The target is the transcriptional regulator MraZ, or possibly one domain of it, from an unclassified member of the candidate division Zixibacteria.

Target sequence: MTAFKGTYKYSVDEKGRVNIPAKFRKSTSSTTHDVFVLTRGLEGCLFVYPVEEWEKVEEKLKRLEFTQKKTRLFERHLLPNASDAVLDRQGRITIPTNLLEFARIKKEVLILGVLERIEIWDPEIYNQYLASAEKTYEEIAEELFRPEE

The starting design is a 93-residue minibinder: MLTEEEIREKAKEISKIDAGQLTVEGEEGKIIVNVERLDEGKLEVTIYDENGDYIESAEIPKEAKEALKKAMEKYPKNSAEYQILFFVLLLLQ

Predicted structure:
């Protein structure tokens, strides 16, 4: 599938509905694949996966050592709060109340394309996250693409 | 009711990203206007009522700037129609 990219700003309506960008819907467009998986994200956002990308995440989760306390804690935060999100005819998904509360979404959201997933952020939380970064974009890039030793 | 300056500020904010939204006051309640940037400078405009129910949508080509200006002349500046057209015009770059 084509990688998700770009930044979109929408609002969540009174029913918890939010638009998924047309470009993102076209990247996964198939009459049988209007389903996403909505989960808690990291740093206080939400993650939204196409079903096929969520299956890859599940395979990674199944390989974690279940007998480790941290594995169980992580899984207990993630999976009970995950839900299927079906696109309506206008290309919107519904965010359950528990996930809106987790991400502290008030009304406006930033929707980010991040390769295999979509991220949904409260704009203030996102700005705080970026402002708190210890390293610059360039420094992070150098570390990530440095040959491993 | 939104002022012209409020609409300009919202359009400026959204002009730097791929989509955004404006809420205007209509005769039957609030109207939500979604605008998404498509390829080739086109805009996808979708309109919802205050309950979030779909009203209509359209793709606006980048060449529609003069047509939008002409359409705006048909409406009072304090109307929802004018504010919607003005918002779309500002985003059509």
């Amino acid at each position: 599938m084509t990688a998700f990219k770009g930044t979109y700003k929408y609002s969540v309506d009174e029913k918890g509905r939010v638009n998924i960008p047309a470009k993102f819907r076209k990247s996964t467009s198939s009459t049988t694949h209007d389903v996403f998986v909505l989960t808690r994200g990291l740093e206080g956002c939400l993650f939204v996966y196409p079903v096929e990308e969520w299956e890859k995440v599940e395979e990674k989760l199944k390989r974690l050592e279940f007998t480790q306390k941290k594995t169980r804690l992580f899984e207990r935060h993630l999976l009970p709060n995950a839900s299927d999100a079906v696109l309506d005819r206008q290309g919107r998904i519904t965010i359950p109340t528990n996930l809106l509360e987790f991400a502290r979404i008030k009304k406006e959201v930033l929707i980010l394309g991040v390769l295999e997933r979509i991220e949904i952020w409260d704009p203030e939380i996102y700005n705080q996250y970026l402002a708190s970064a210890e390293k610059t974009y360039e420094e992070i890039a150098e570390e990530l693409f440095r040959p491993e030793e | 009711m939104l002022t012209e300056e409020e609409i300009r500020e919202k359009a400026k904010e959204i002009s730097k990203i791929d989509a955004g939204q404006l809420t205007v006051e209509g005769e039957e309640g609030k109207i939500i206007v979604n605008v998404e940037r498509l390829d080739e400078g086109k805009l996808e405009v979708t309109i919802y009522d205050e309950n979030g129910d779909y009203i209509e949508s359209a793709e606006i080509p980048k060449e529609a700037k003069e047509a939008l200006k002409k359409a705006m002349e048909k409406y009072p500046k304090n109307s929802a129609e004018y504010q919607i057209l003005f918002f779309v015009l500002l985003l059509l770059q």

The site on the target includes a strand running from Thr7 to Ser11, further strand residues Arg17, Asn19 and Arg92, loop residues Asp13 and Gln90, and a helix carrying Ala22, Lys23 and Arg25. All structures here are computed rather than measured, so every effect on binding is a prediction. Each mutant is compared with its parent, the best design up to that point.

## Mutant 1: Y48L

Leucine replaces Tyr48 in the binder's third strand. The starting design has no reliable placement on the target, so the tyrosine's contacts are unknown. Is this mutant going to bind worse?

Prediction: No, about equally. Its placement is also uncertain, and trading the phenol ring for a smaller aliphatic group shows no clear effect. The parent stays.

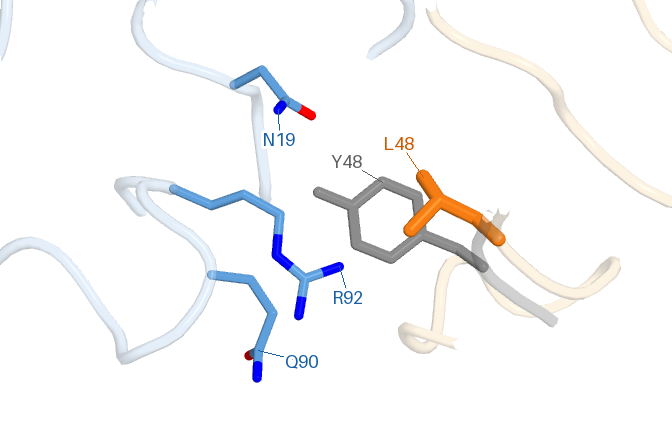
Y48L near target Asn19, Gln90 and Arg92, with the old side chain gray, the new one orange and target residues blue. In every panel, a dashed line is a polar contact in that particular model; the text follows the consensus of the predictions, so the two can differ.

## Mutant 2: Y54I

Tyr54, a binder loop residue with no established partner, becomes a branched isoleucine. Does this weaken or strengthen the association?

Prediction: It does neither. No definite binding arrangement emerges, and the replacement is not kept.

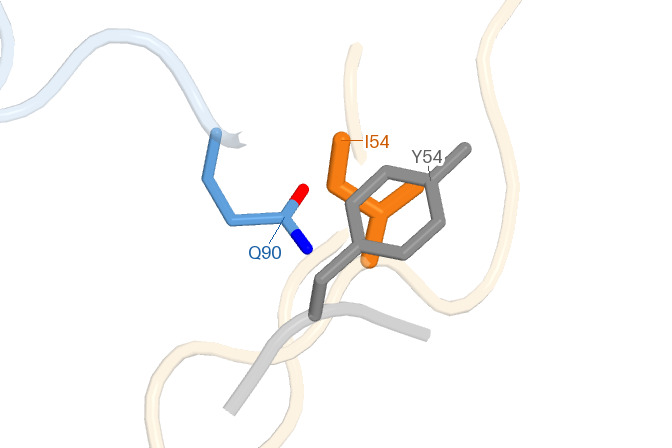
Y54I near target Gln90.

## Mutant 3: D18A

Alanine removes the negative charge of binder loop residue Asp18, whose contacts are undetermined. Which label fits: beneficial, detrimental or neutral?

Prediction: Detrimental. The carboxylate may be useful, but the complex is too uncertain to show how. The parent is retained.

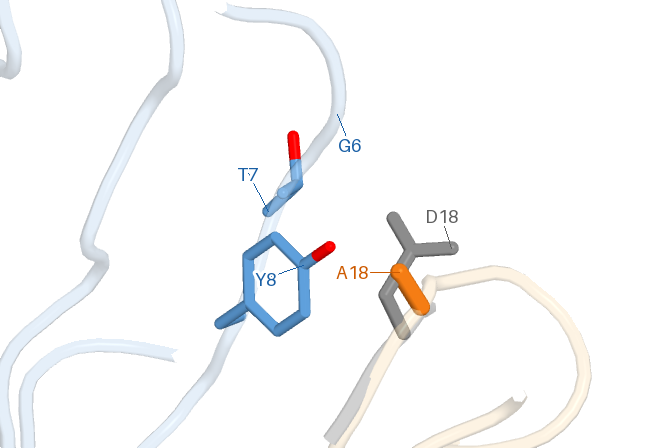
D18A beside target Gly6, Thr7 and Tyr8.

## Mutant 4: G52R

Gly52, in a binder loop and without known contacts, becomes a long, positive arginine. Is affinity expected to increase?

Prediction: No; a decrease is expected. With the placement unresolved, a poor fit of bulk or charge is only a possible cause. Arginine is dropped.

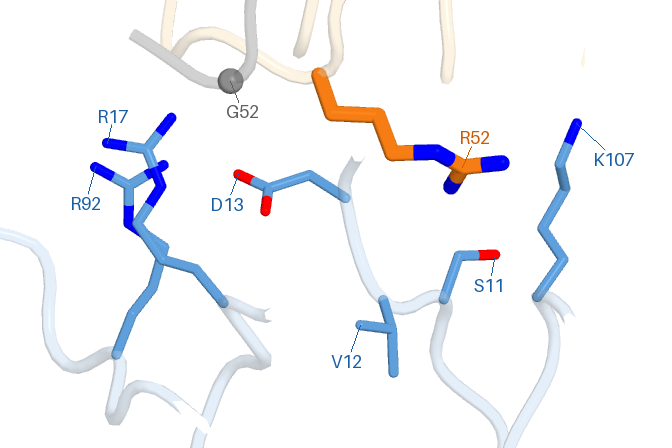
G52R with target Ser11, Val12, Asp13, Arg17, Arg92 and Lys107.

## Mutant 5: Y54R

Arginine replaces the binder's loop residue Tyr54, which has no assigned contacts. Is the mutant a weaker or stronger partner?

Prediction: Apparently neither. It still lacks a dependable placement. Neither a hydrophobic nor a charged replacement makes a clear difference here, and tyrosine stays.

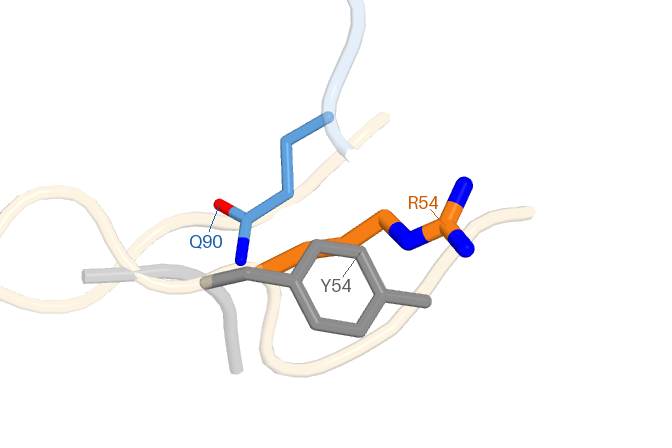
Y54R near target Gln90.

## Mutant 6: E13N

Glu13 in the binder's first helix, with no known target partner, becomes a shorter, neutral asparagine. Could this weaken the interaction?

Prediction: Yes, it likely does. No contacts explain the result, although asparagine generally suits helices less well than glutamate. The parent stands.

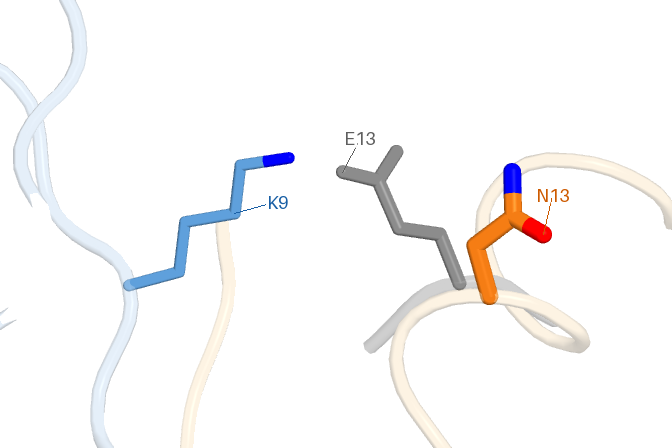
E13N near target Lys9.

## Mutant 7: E36A

Glu36 in the binder's second strand is trimmed to alanine. What it touches in the parent is unclear. Is this mutant going to bind worse?

Prediction: Yes, worse. The glutamate's reach or charge may matter, but there is no trustworthy interface to confirm either. Glu36 is kept.

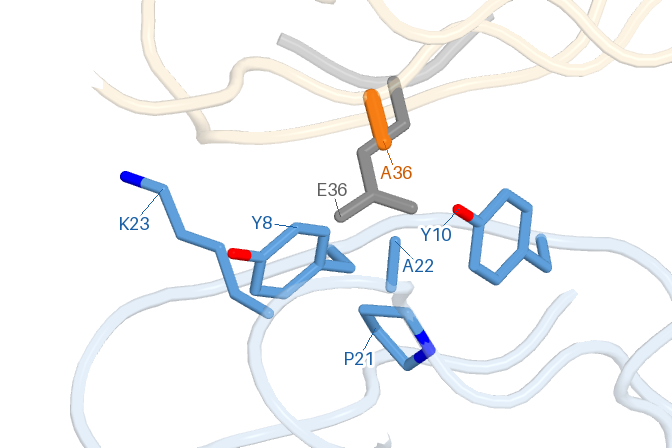
E36A with target Tyr8, Tyr10, Pro21, Ala22 and Lys23.

## Mutant 8: Y48E

The binder's strand residue Tyr48, its partners still undefined, becomes glutamate. Does this weaken or strengthen the association?

Prediction: It weakens it. The placement remains doubtful. Since leucine is tolerated, the cause may be added charge or lost hydrophobic character rather than loss of the ring itself. Tyrosine remains.

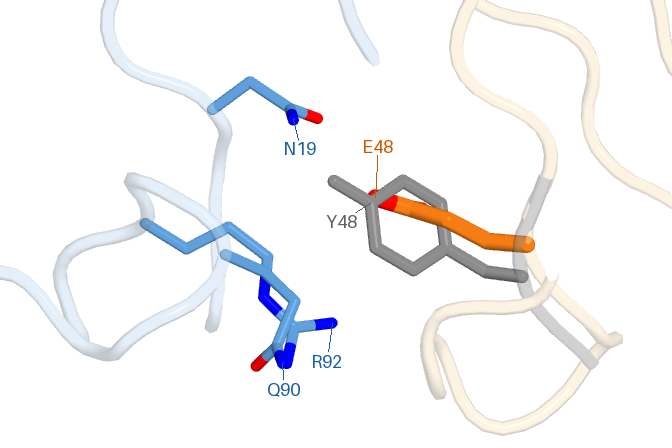
Y48E near target Asn19, Gln90 and Arg92.

## Mutant 9: G20S

Serine adds a small polar side chain at Gly20, a residue of the binder's first strand with no established contacts. Is this beneficial, detrimental or neutral?

Prediction: Detrimental. The position may need glycine's small size or backbone freedom, though no reliable contacts support this. The replacement is discarded.

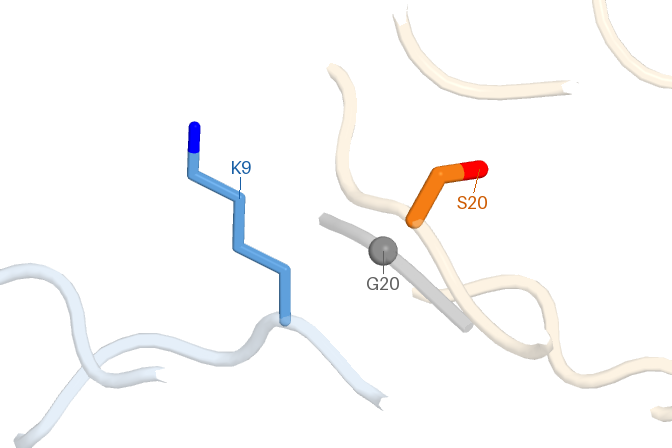
G20S beside target Lys9.

## Mutant 10: E13V

Hydrophobic valine replaces the binder's helical Glu13, whose partners are unknown. Is affinity expected to rise?

Prediction: No; it is expected to fall. Again, contacts offer no explanation. Valine and asparagine both remove a charge and favor helices less than glutamate, so either property could be responsible. Glu13 stays.

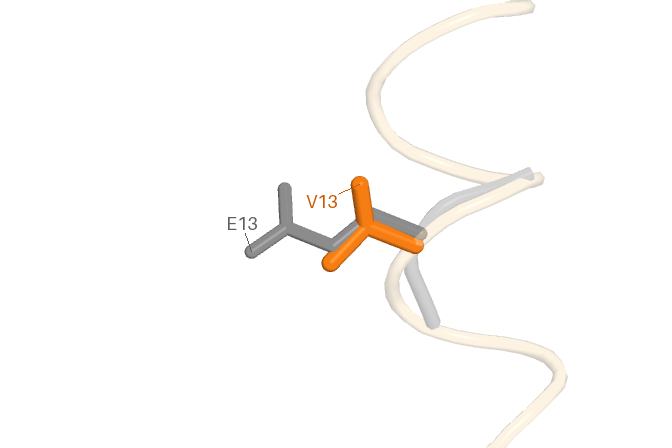
E13V with the old binder laid onto the new pose and no target residue close enough to draw.

## Mutant 11: D18P

Asp18, in a binder loop with undetermined contacts, becomes a rigid proline. Is the mutant a weaker or stronger partner?

Prediction: Weaker, it appears. Its placement is unsettled. Because alanine also does worse, losing aspartate is a simpler explanation than rigidity alone. The starting design remains the parent.

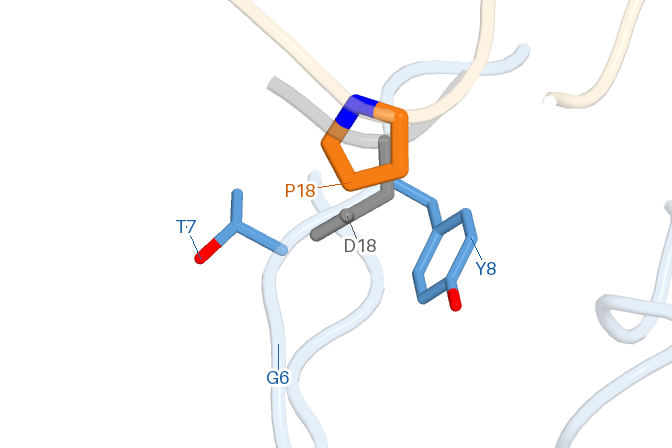
D18P beside target Gly6, Thr7 and Tyr8.

## Mutant 12: G52S

The binder's loop residue Gly52, with no assigned partner, becomes serine. Could this weaken the interaction?

Prediction: Unlikely; it should strengthen it. The binder now takes a well-defined position, in which Ser52 rests against target Asp13 and its backbone hydrogen bonds to target Arg92. A small polar side chain may fit where arginine does not, close to a positive target residue. G52S is carried forward.

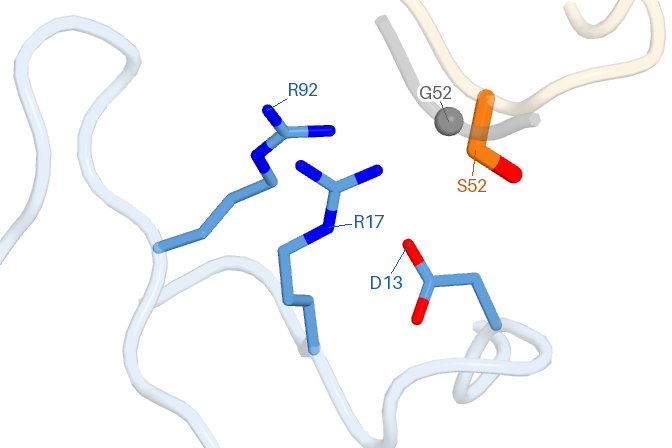
G52S with target Asp13, Arg17 and Arg92.

## Mutant 13: T46I

Thr46 in the binder's third strand makes no consistent contact with the target. With isoleucine there, is the mutant going to bind worse?

Prediction: No, better. Ile46 only grazes target Asn19 and Gln90, while binder Glu44 gains a salt bridge to target Arg25. The binder also loses the salt bridge from Lys10 to target Glu108, the packing of Asp18 against target Thr7, and the hydrogen bond from Glu36 to target Tyr10.

Isoleucine keeps the branching that suits a strand and adds hydrophobic surface. Its own light contacts hardly explain the gain, which may reflect a shift in how the binder sits. T46I joins G52S in the parent.

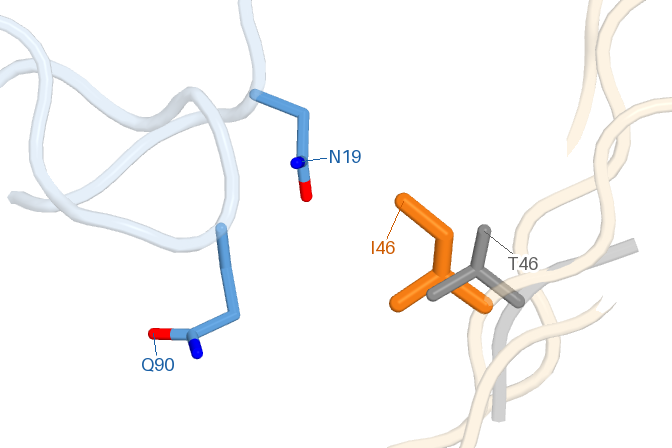
T46I near target Asn19 and Gln90.

## Mutant 14: A19G

Ala19 in the binder's first strand lies against target Tyr8 and Tyr10 and shares a backbone-to-backbone hydrogen bond with target Lys9. Glycine removes its methyl group. Does this weaken or strengthen the association?

Prediction: It strengthens it greatly. Gly19 gives up the packing but keeps the bond to Lys9. Binder Ile17 now meets target Tyr8, and the backbone of binder Val35 hydrogen bonds to target Tyr10, although the salt bridge from binder Glu44 to target Arg25 is lost.

The methyl group may have been a wedge, holding the tyrosines away from other partners. A residue can touch the target and still hinder the fit. A19G is carried forward.

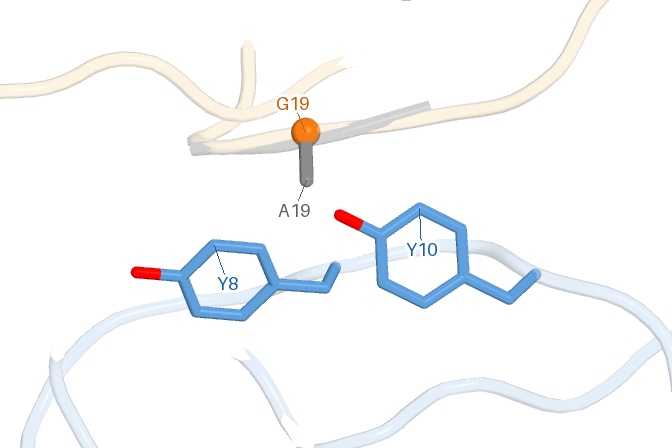
A19G beside target Tyr8 and Tyr10.

## Mutant 15: S52G

The binder's loop residue Ser52 touches and hydrogen bonds to target Asp13, while its backbone bonds to target Arg92. Is returning it to glycine beneficial, detrimental or neutral?

Prediction: Beneficial. The Asp13 contacts disappear, but the Gly52 backbone hydrogen bonds to both Arg17 and Arg92 of the target. Binder Glu44 also regains its salt bridge with target Arg25.

Glycine's flexibility may let the loop turn toward both arginines. Serine is favored in the starting design, so the preference here seems to depend on T46I, A19G or both. S52G is kept.

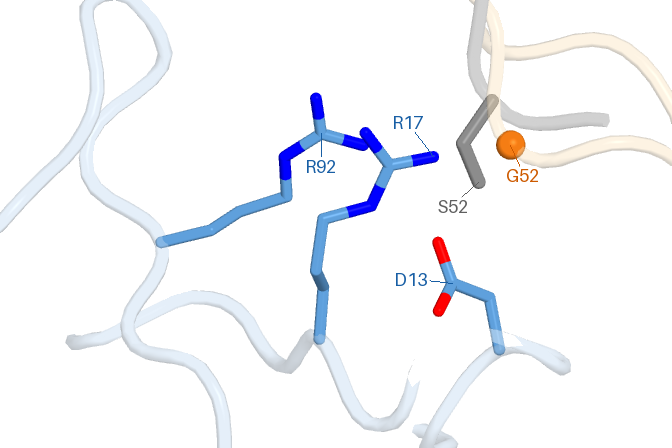
S52G with target Asp13, Arg17 and Arg92.

## The resulting design

The best design overall is: MLTEEEIREKAKEISKIDGGQLTVEGEEGKIIVNVERLDEGKLEVIIYDENGDYIESAEIPKEAKEALKKAMEKYPKNSAEYQILFFVLLLLQ

It differs from the start only by A19G and T46I, yet it is predicted to bind far better, with a confidently modeled interface.

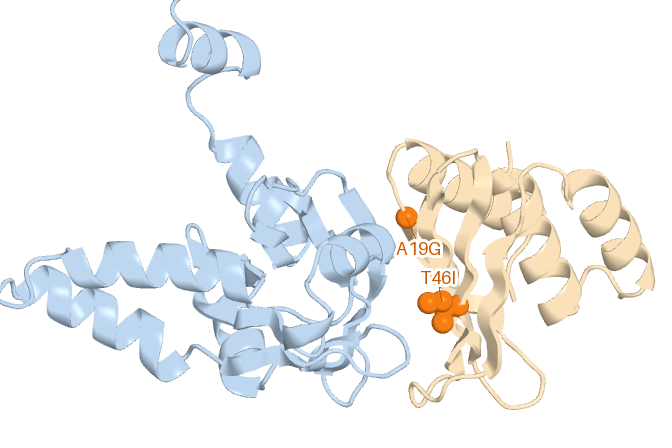
The whole final complex, with the target pale blue, the binder pale orange, and the changed residues A19G and T46I as orange spheres.

## What this target wants

The predictions favor close backbone pairing with the target's strand. Binder Asp18 pairs with target Thr7 and binder Gly19 with target Lys9. On either side, binder Ile17 covers target Thr7 and Tyr8, and binder Gln21 hydrogen bonds to target Ser11. Glycine is preferred over alanine at binder position 19 and, in the starting design, over serine at position 20.

Acidic side chains suit the target's basic helix in the model. Binder Glu36 hydrogen bonds to the backbone of target Ala22 and Lys23, while binder Asp39 and Glu44 form salt bridges with target Lys23 and Arg25, respectively, though neither bridge is tested by replacement. Around target Asn19, Gln90 and Arg92, the binder offers polar Asn34, aromatic Tyr48 and Tyr54, and hydrophobic Ile46. Once Gly19 and Ile46 are present, glycine is favored at binder position 52, where the backbone engages the target's arginines.

Judging from the less certain models of the starting design, the binder changes to avoid are removing the acidic side chains at 13, 18 or 36, placing glutamate at 48, and placing arginine at 52.